Q: An arginine juts from a helical face of FliT, a flagellar protein from Aeromonadaceae, with leucines and acidic residues around it. That face is the target for a nanobody.

The target sequence is: MPSHQTENATTQEDIIASYQSLLASSIRMLHKAQDEDWVSLIDEESSYVAQVERLTRLESGIVLEPAQVVRKAELLAQILVQDREIRERLAQRKAELSRLIGQSQRQRQLNRAYSSSSNTP

The starting nanobody is: QVQLQESGGGLVQAGGSLRLSCTVSGRISEIGSMGWFRQAAGKGREFVAAMIWLDGRTYHTDSVKGRFTISKDSAKNTMYLQMNSLKPEDTAVYYCAHFSSLYISDAEGDVSNWGQGTQVTVSS

The predicted pose of the binder on its target:
Amino acid sequence: MPSHQTENATTQEDIIASYQSLLASSIRMLHKAQDEDWVSLIDEESSYVAQVERLTRLESGIVLEPAQVVRKAELLAQILVQDREIRERLAQRKAELSRLIGQSQRQRQLNRAYSSSSNTP
Amino acid sequence: QVQLQESGGGLVQAGGSLRLSCTVSGRISEIGSMGWFRQAAGKGREFVAAMIWLDGRTYHTDSVKGRFTISKDSAKNTMYLQMNSLKPEDTAVYYCAHFSSLYISDAEGDVSNWGQGTQVTVSS
Repeated sequence: MPSHQTENATTQEDIIASYQSLLASSIRMLHKAQDEDWVSLIDEESSYVAQVERLTRLESGIVLEPAQVVRKAELLAQILVQDREIRERLAQRKAELSRLIGQSQRQRQLNRAYSSSSNTP
Repeated sequence: QVQLQESGGGLVQAGGSLRLSCTVSGRISEIGSMGWFRQAAGKGREFVAAMIWLDGRTYHTDSVKGRFTISKDSAKNTMYLQMNSLKPEDTAVYYCAHFSSLYISDAEGDVSNWGQGTQVTVSS
């Protein structure tokens, strides 16, 4: 016989477990940012985004029981602590890369313009 | 899944104000973010402002800081961009954007979903 309540309870457990996994991932991402391991950070963030998208689908149409709402709120609060510091470190890193890329682009533009004016066949 | 619809664009004189709206059909994750990009004629899309959906932290590009305010109405599943002290250089198509990631990127490649855009024209 169908067991829709069992499926709902499993789905709620899956939702909470997904937030726990996101928290663990956010802690790993912060450590990678602190270690300046940007390649590993970017790889982890890609996996994190996929998890967030899956979780959004999983949560669609689900009403959590009150105790699970509290657990979710606690997990979200902890995730947002990591999020703030990760975002700050990424913004700093992107600003550094943008300066370096801009310098390289200006040098290439100067080289191209100089070569065009001095590159007489 | 997530569909975004902008409204509120139009023609306004320099120094004037407009309020853009972005209505979302579908669920916005509490961890997700919503934002605005704009594209002037002949240019690429550039970041304008964004908000982290759950805690309401906002980010603005330097050229609009102090003039534009991003906000939301969670009950209506709607994000707003209040644009004050408009300048001719603010003329662009404004796009609503949704991000699934933890961080807000100023690169359009990190956007998960786009709206269709609404034209804002600021005349002298």

How should I read the comparisons?

A: The structures are computed, so every effect on binding is a prediction rather than a measurement. Each candidate carries substitutions in the binder and is compared with the baseline, the best design so far. Numbering is sequential along each chain, with no antibody scheme.

Q: Is the candidate with R57W and D110W a downgrade from the baseline?

A: Yes, a predicted downgrade. Binder Arg57 in CDR2 forms a salt bridge with target Asp83, while binder Asp110 only grazes target Lys94. The candidate cannot be placed reliably. Tryptophan cannot make that bridge, which may contribute.

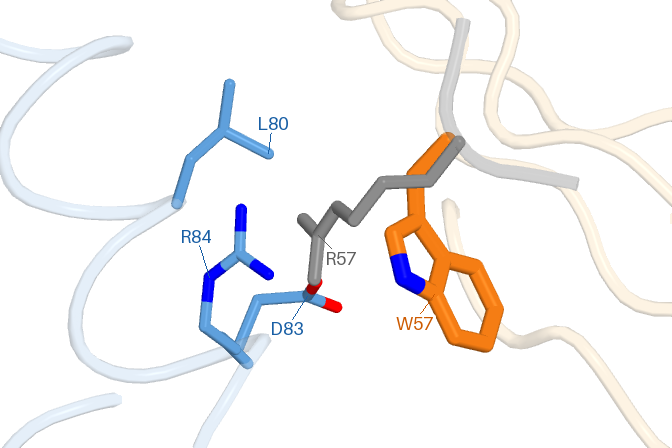
R57W is overlaid on the earlier pose near target Leu80, Asp83 and Arg84, with the old side chain gray, the new one orange and target residues blue. The close-ups each come from a single predicted structure, whose polar contacts are dashed; only those that persist from model to model count as bonds in the text.

Q: Do Y103R and D110P make the binder stick better?

A: No, predicted binding is worse. Binder Tyr103 in CDR3 rests against target Glu45, Arg87 and Leu90. No dependable pose emerges for the candidate, but the new arginine might be repelled by target Arg87, and proline could constrain the loop.

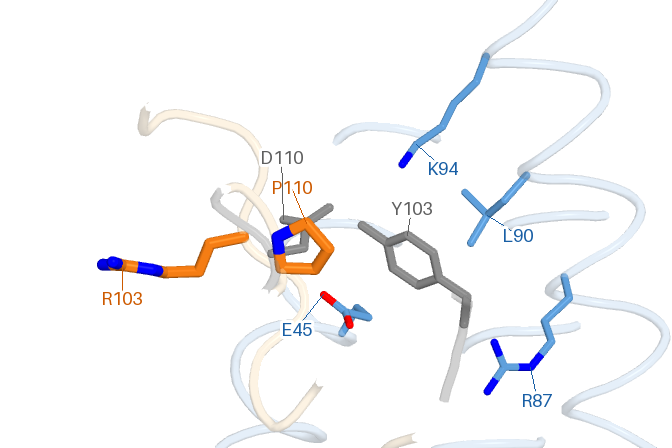
Y103R and D110P are overlaid on the earlier pose near target Glu45, Arg87, Leu90 and Lys94.

Q: Weaker or stronger: the binder with I31D and S33E?

A: Weaker, by prediction. In CDR1, Ile31 sits against target Val52 and Leu76, and binder Ser33 just reaches target Arg87. The new contacts are uncertain, though putting a charged aspartate against hydrophobic side chains is plausibly costly.

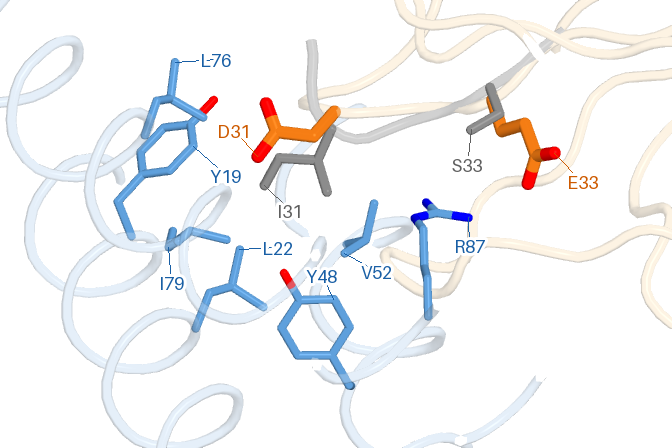
I31D and S33E are overlaid on the earlier pose near target Val52, Leu76 and Arg87.

Q: What is the verdict on S33E with D106L: tighter, looser or the same?

A: Tighter in the model, so both enter the baseline. Binder Glu33 turns serine's glancing contact into a salt bridge with target Arg87. Binder Leu106 brushes that arginine, where aspartate has no steady contact. The pose also shifts, bringing binder Tyr59, Ser101 and Leu102 against target Arg87, Val52 and Leu80, respectively. Charge pairing probably helps, though neither substitution is isolated. The result also points toward I31D as the previous candidate's problem.

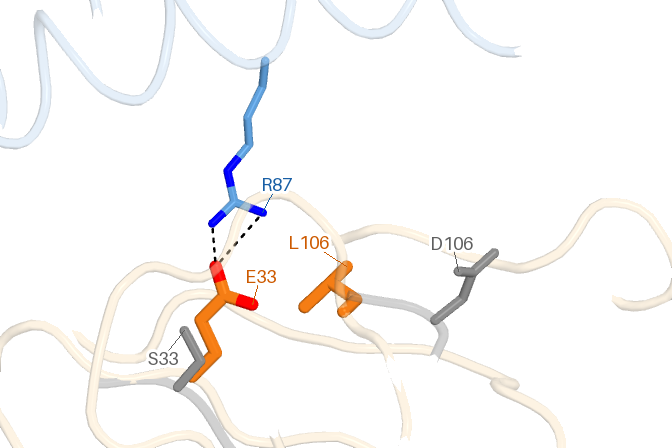
S33E and D106L are shown with target Arg87.

Q: Should E30I with L102M count as a downgrade?

A: Yes, a large predicted one. Binder Glu30 pairs with target Lys72, and binder Leu102 lies against target Leu80 and Asp83. The candidate's placement is unresolved. Isoleucine gives up the charge, and flexible methionine may fill leucine's space less well.

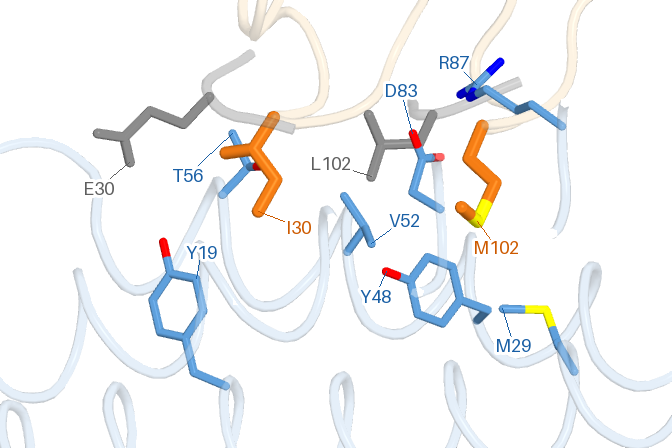
L102M and E30I are shown with target Tyr48, Val52, Thr56 and Asp83.

Q: Do L102I and I104S improve the binder's hold?

A: No, modelled binding is far worse, with no trustworthy pose. Binder Ile104 nestles among target Leu41, Glu45, Ile86 and Leu90, and its backbone hydrogen-bonds to that glutamate. Small, polar serine probably leaves this largely hydrophobic patch underfilled. At binder position 102, isoleucine branches nearer the backbone than leucine and may fit poorly.

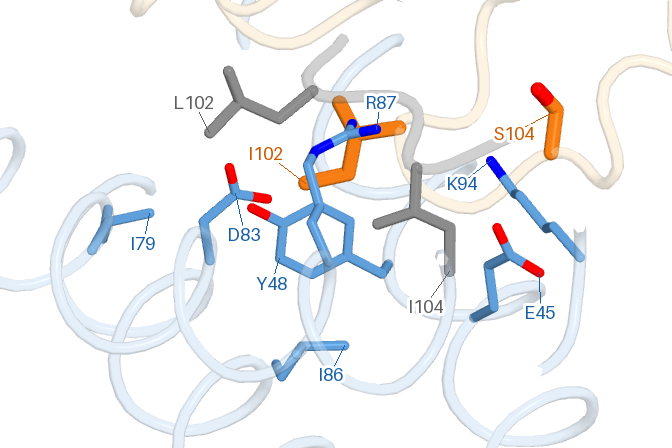
L102I and I104S are shown with target Glu45, Asp83, Ile86 and Arg87.

Q: Weaker or stronger with R27G and L102R?

A: Much weaker, as predicted from a model that leaves the pose uncertain. Glycine removes binder Arg27's positive charge from beside target Lys72, but may loosen CDR1. Arginine at binder position 102 could in principle pair with target Asp83, yet may be a poor replacement for leucine against target Leu80.

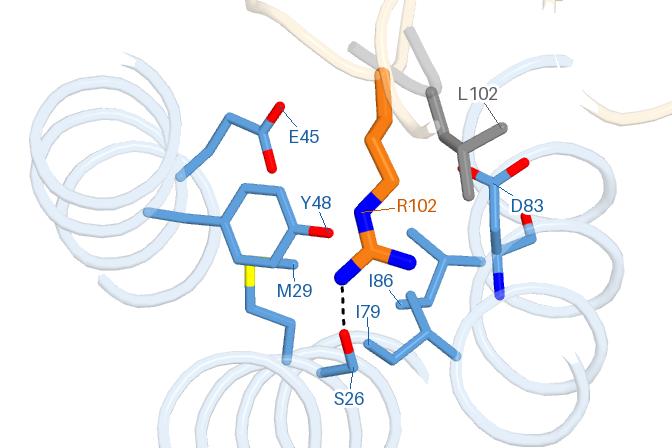
L102R is shown with target Glu45, Tyr48, Ile79 and Asp83.

Q: Tighter, looser or the same with I31L and L54F?

A: Much tighter by prediction, and both carry forward. Binder Leu31 reaches target Val52 and Leu76, whereas the baseline's isoleucine meets only the latter. Binder Phe54 keeps leucine's partners, target Leu76 and Leu80, and binder Ser100 gains a hydrogen bond to target Glu53. Together, the different branching and broader ring probably cover this hydrophobic strip better.

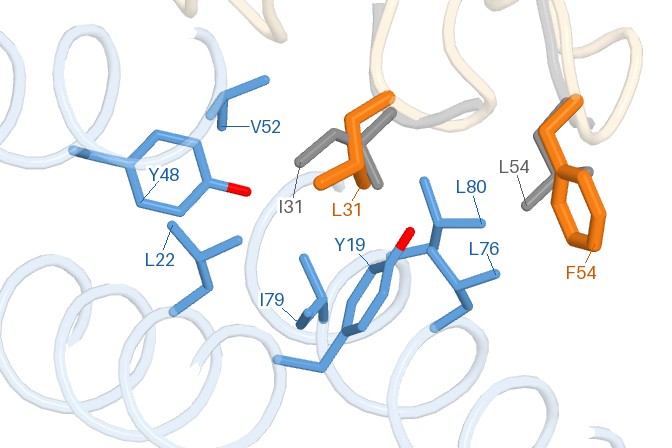
I31L and L54F are shown with target Val52, Leu76 and Leu80.

Q: Is L102F with I104H a step down from the baseline?

A: Yes, a large step down in predicted binding. Binder Phe102 adds target Arg87 to its neighbours. Binder His104 gains hydrogen bonds to target Glu45 and Asp83 but loses target Leu41 and Leu90. A baseline salt bridge between binder Arg27 and target Glu59 also disappears. The new polar contacts may not repay the lost hydrophobic fit.

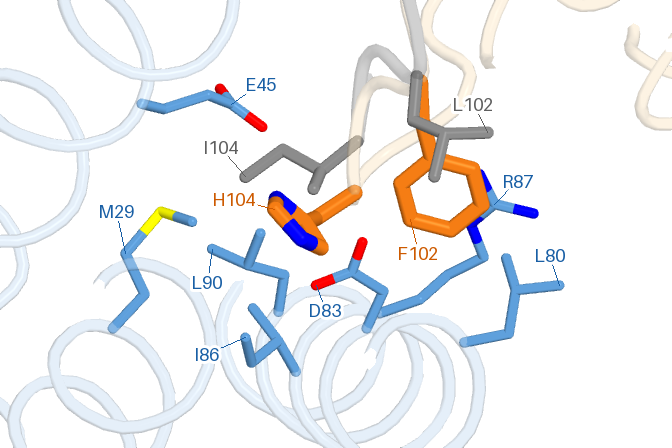
I104H and L102F are shown with target Glu45, Leu80, Asp83 and Arg87.

Q: Does the binder stick better with R27Y and L102Y?

A: No, it is expected to bind far worse, and its placement is unclear. Tyrosine cannot keep binder Arg27's bridge to target Glu59. At binder position 102, a polar-tipped ring may be too bulky beside target Leu80 and Asp83.

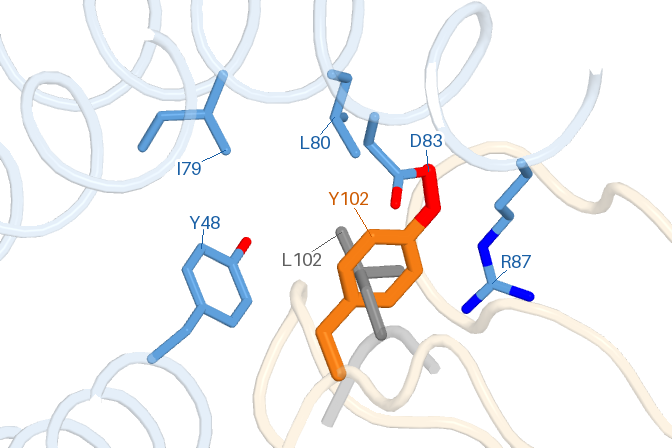
L102Y is shown with target Tyr48, Leu80, Asp83 and Arg87.

Q: Weaker or stronger: the candidate with G32S and S105L?

A: Stronger in the prediction, making it the baseline. Binder Ser105 only skims target Leu90 and Lys94, whereas leucine settles against Leu90. Binder Ile52 also gains contact with target Leu80. Added hydrophobic contact is a plausible reason. Binder position 32 has no steady contact before or after, though it could affect loop shape.

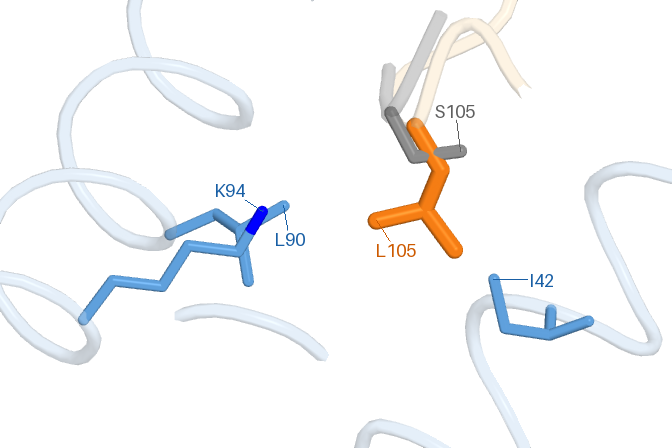
S105L is shown with target Ile42, Leu90 and Lys94.

Q: Your verdict on R57A with S101R: tighter, looser or the same?

A: Far looser, by prediction. Alanine loses binder Arg57's bridge to target Asp83, its hydrogen bond to the target's Leu80 backbone and its contact with target Arg84. Binder Arg101 gains a bridge to target Glu45 but leaves target Val52, and binder Ser100 and Tyr103 lose hydrogen bonds. The new charge pair apparently cannot compensate.

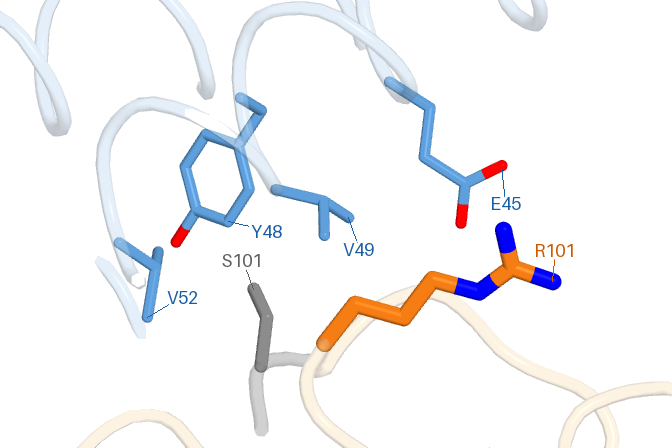
S101R is shown with target Glu45, Tyr48, Val49 and Val52.

Q: Would Y59F with Y103W be a downgrade?

A: Yes, a large computed downgrade, which the contacts do not readily explain. Binder Phe59 still meets target Arg87. Binder Trp103 keeps tyrosine's contacts with target Val49 and Arg87 and adds target Arg108. Other contacts appear too, although binder Ile52 and Ile104 lose target Leu80 and Leu41, respectively.

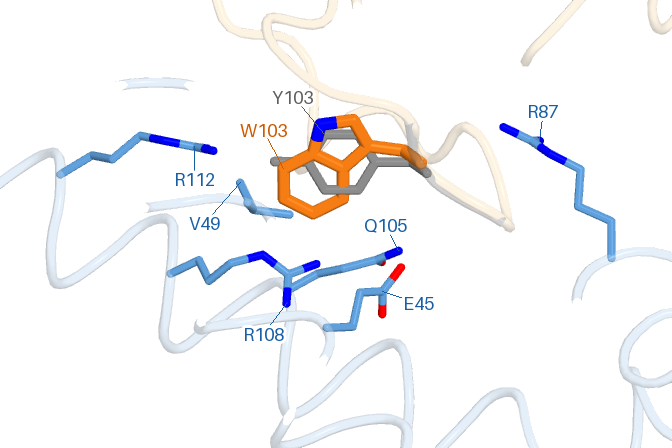
Y103W is shown near target Val49, Arg87 and Arg108, with the old binder overlaid on the new pose.

Q: Do E30T and I52Q help the binder stick?

A: No, predicted binding worsens. Binder Thr30 trades the salt bridge with target Lys72 for a hydrogen bond, and binder Gln52 keeps contact with target Leu80 but is polar. The pose shifts, separating binder Leu31, Phe54 and Arg57 from their pairings with target Leu76, Leu80 and Asp83, respectively. Those wider losses may explain the decline.

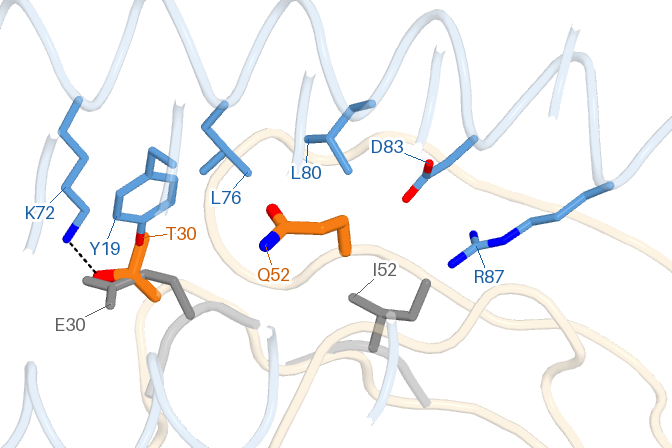
E30T and I52Q are shown with target Lys72, Leu76, Leu80 and Asp83.

Q: Weaker or stronger with R57D and S101A?

A: Weaker in the model. Binder Asp57 forms a bridge with target Arg84, but gives up arginine's links to target Asp83 and the Leu80 backbone. Binder Ala101 keeps serine's contacts with target Val49 and Val52, while binder Leu102 loses target Leu80. Arginine's reach may be worth more than avoiding the positive charges nearby.

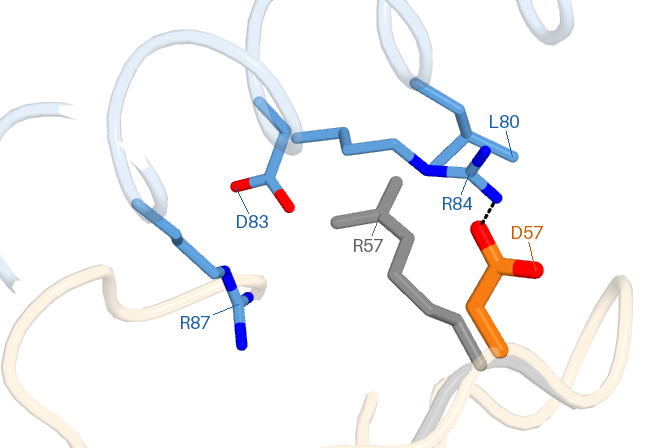
R57D is shown with target Leu80, Asp83, Arg84 and Arg87.

Q: Tighter, looser or the same with L31I and E33S?

A: Far looser, the prediction says, with no reliable pose. Both restore starting residues. Serine cannot keep binder Glu33's bridge to target Arg87, and isoleucine may span target Val52 and Leu76 less well than leucine. That agrees with the earlier gains without separating the two effects.

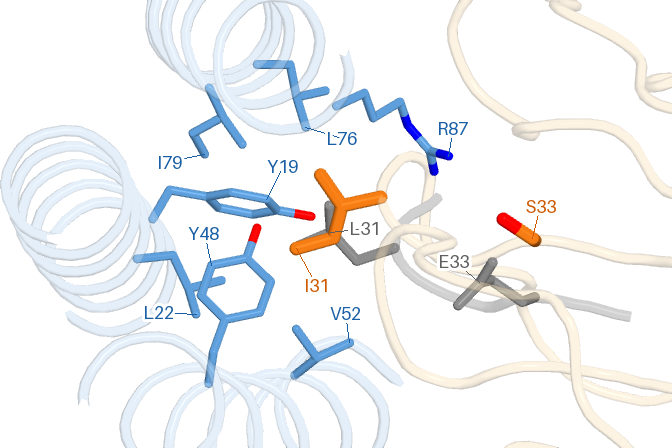
L31I and E33S are shown with target Val52, Leu76 and Arg87.

Q: Is the candidate with L31W and F54I a downgrade?

A: Yes, a large one in predicted binding. Binder Trp31 keeps leucine's partners, adds target Leu22, Leu55 and Ile79, and hydrogen-bonds to target Tyr19. However, binder Ile54 scarcely reaches target Leu76 and Leu80, and binder Ile52 and Asp55 lose Leu80. Tryptophan's bulk, the missing phenyl ring or both may ease CDR2 off the target.

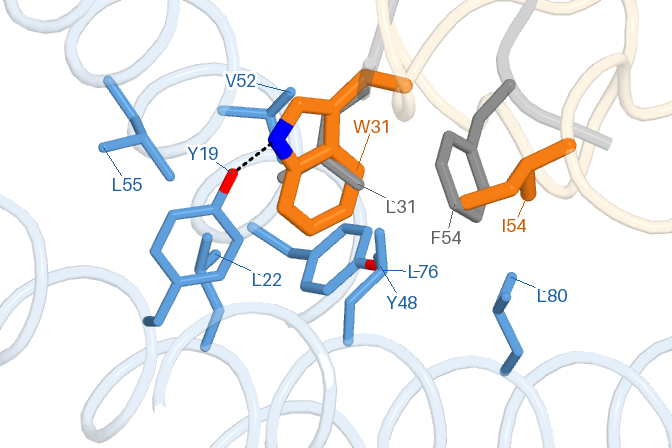
L31W and F54I are shown with target Tyr19, Leu22, Leu76 and Leu80.

Q: Which design comes out best overall?

A: The one carrying I31L, G32S, S33E, L54F, S105L and D106L. It is predicted to bind far better than the start, with a confidently modelled interface.

Its sequence is: QVQLQESGGGLVQAGGSLRLSCTVSGRISELSEMGWFRQAAGKGREFVAAMIWFDGRTYHTDSVKGRFTISKDSAKNTMYLQMNSLKPEDTAVYYCAHFSSLYILLAEGDVSNWGQGTQVTVSS

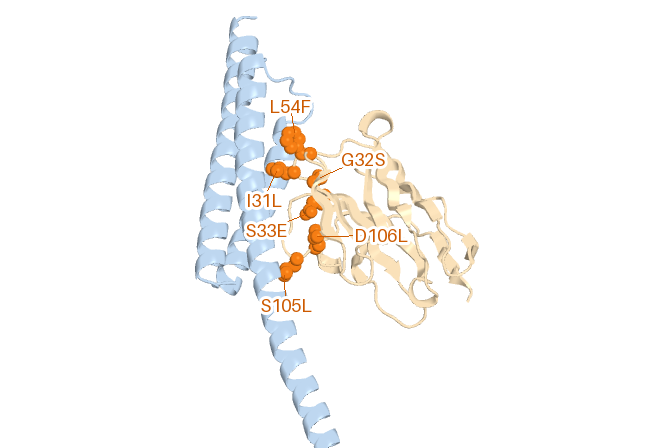
The whole final complex is shown with the target pale blue, the binder pale orange and side chains that differ from the start as orange spheres.

Q: What does this target want from a binder?

A: The predictions favor closely fitted hydrophobic side chains flanked by charge pairs, though paired substitutions make each preference an inference. Binder Leu31, Ile52, Phe54 and Leu102 cover the strip formed by target Val52, Leu76 and Leu80. Binder Ile104 and Leu105 cover target Leu41, Ile86 and Leu90.

Around them, the models favor binder Glu30 facing target Lys72, binder Glu33 facing target Arg87 and binder Arg57 facing target Asp83, with the binder's Tyr59 and Tyr103 retained.

They disfavor breaking those bridges or putting polar residues at the hydrophobic positions. Every candidate replacing binder Leu102 is predicted far worse, even with a similar side chain. Larger rings that add contacts also warrant caution when the established packing gives way.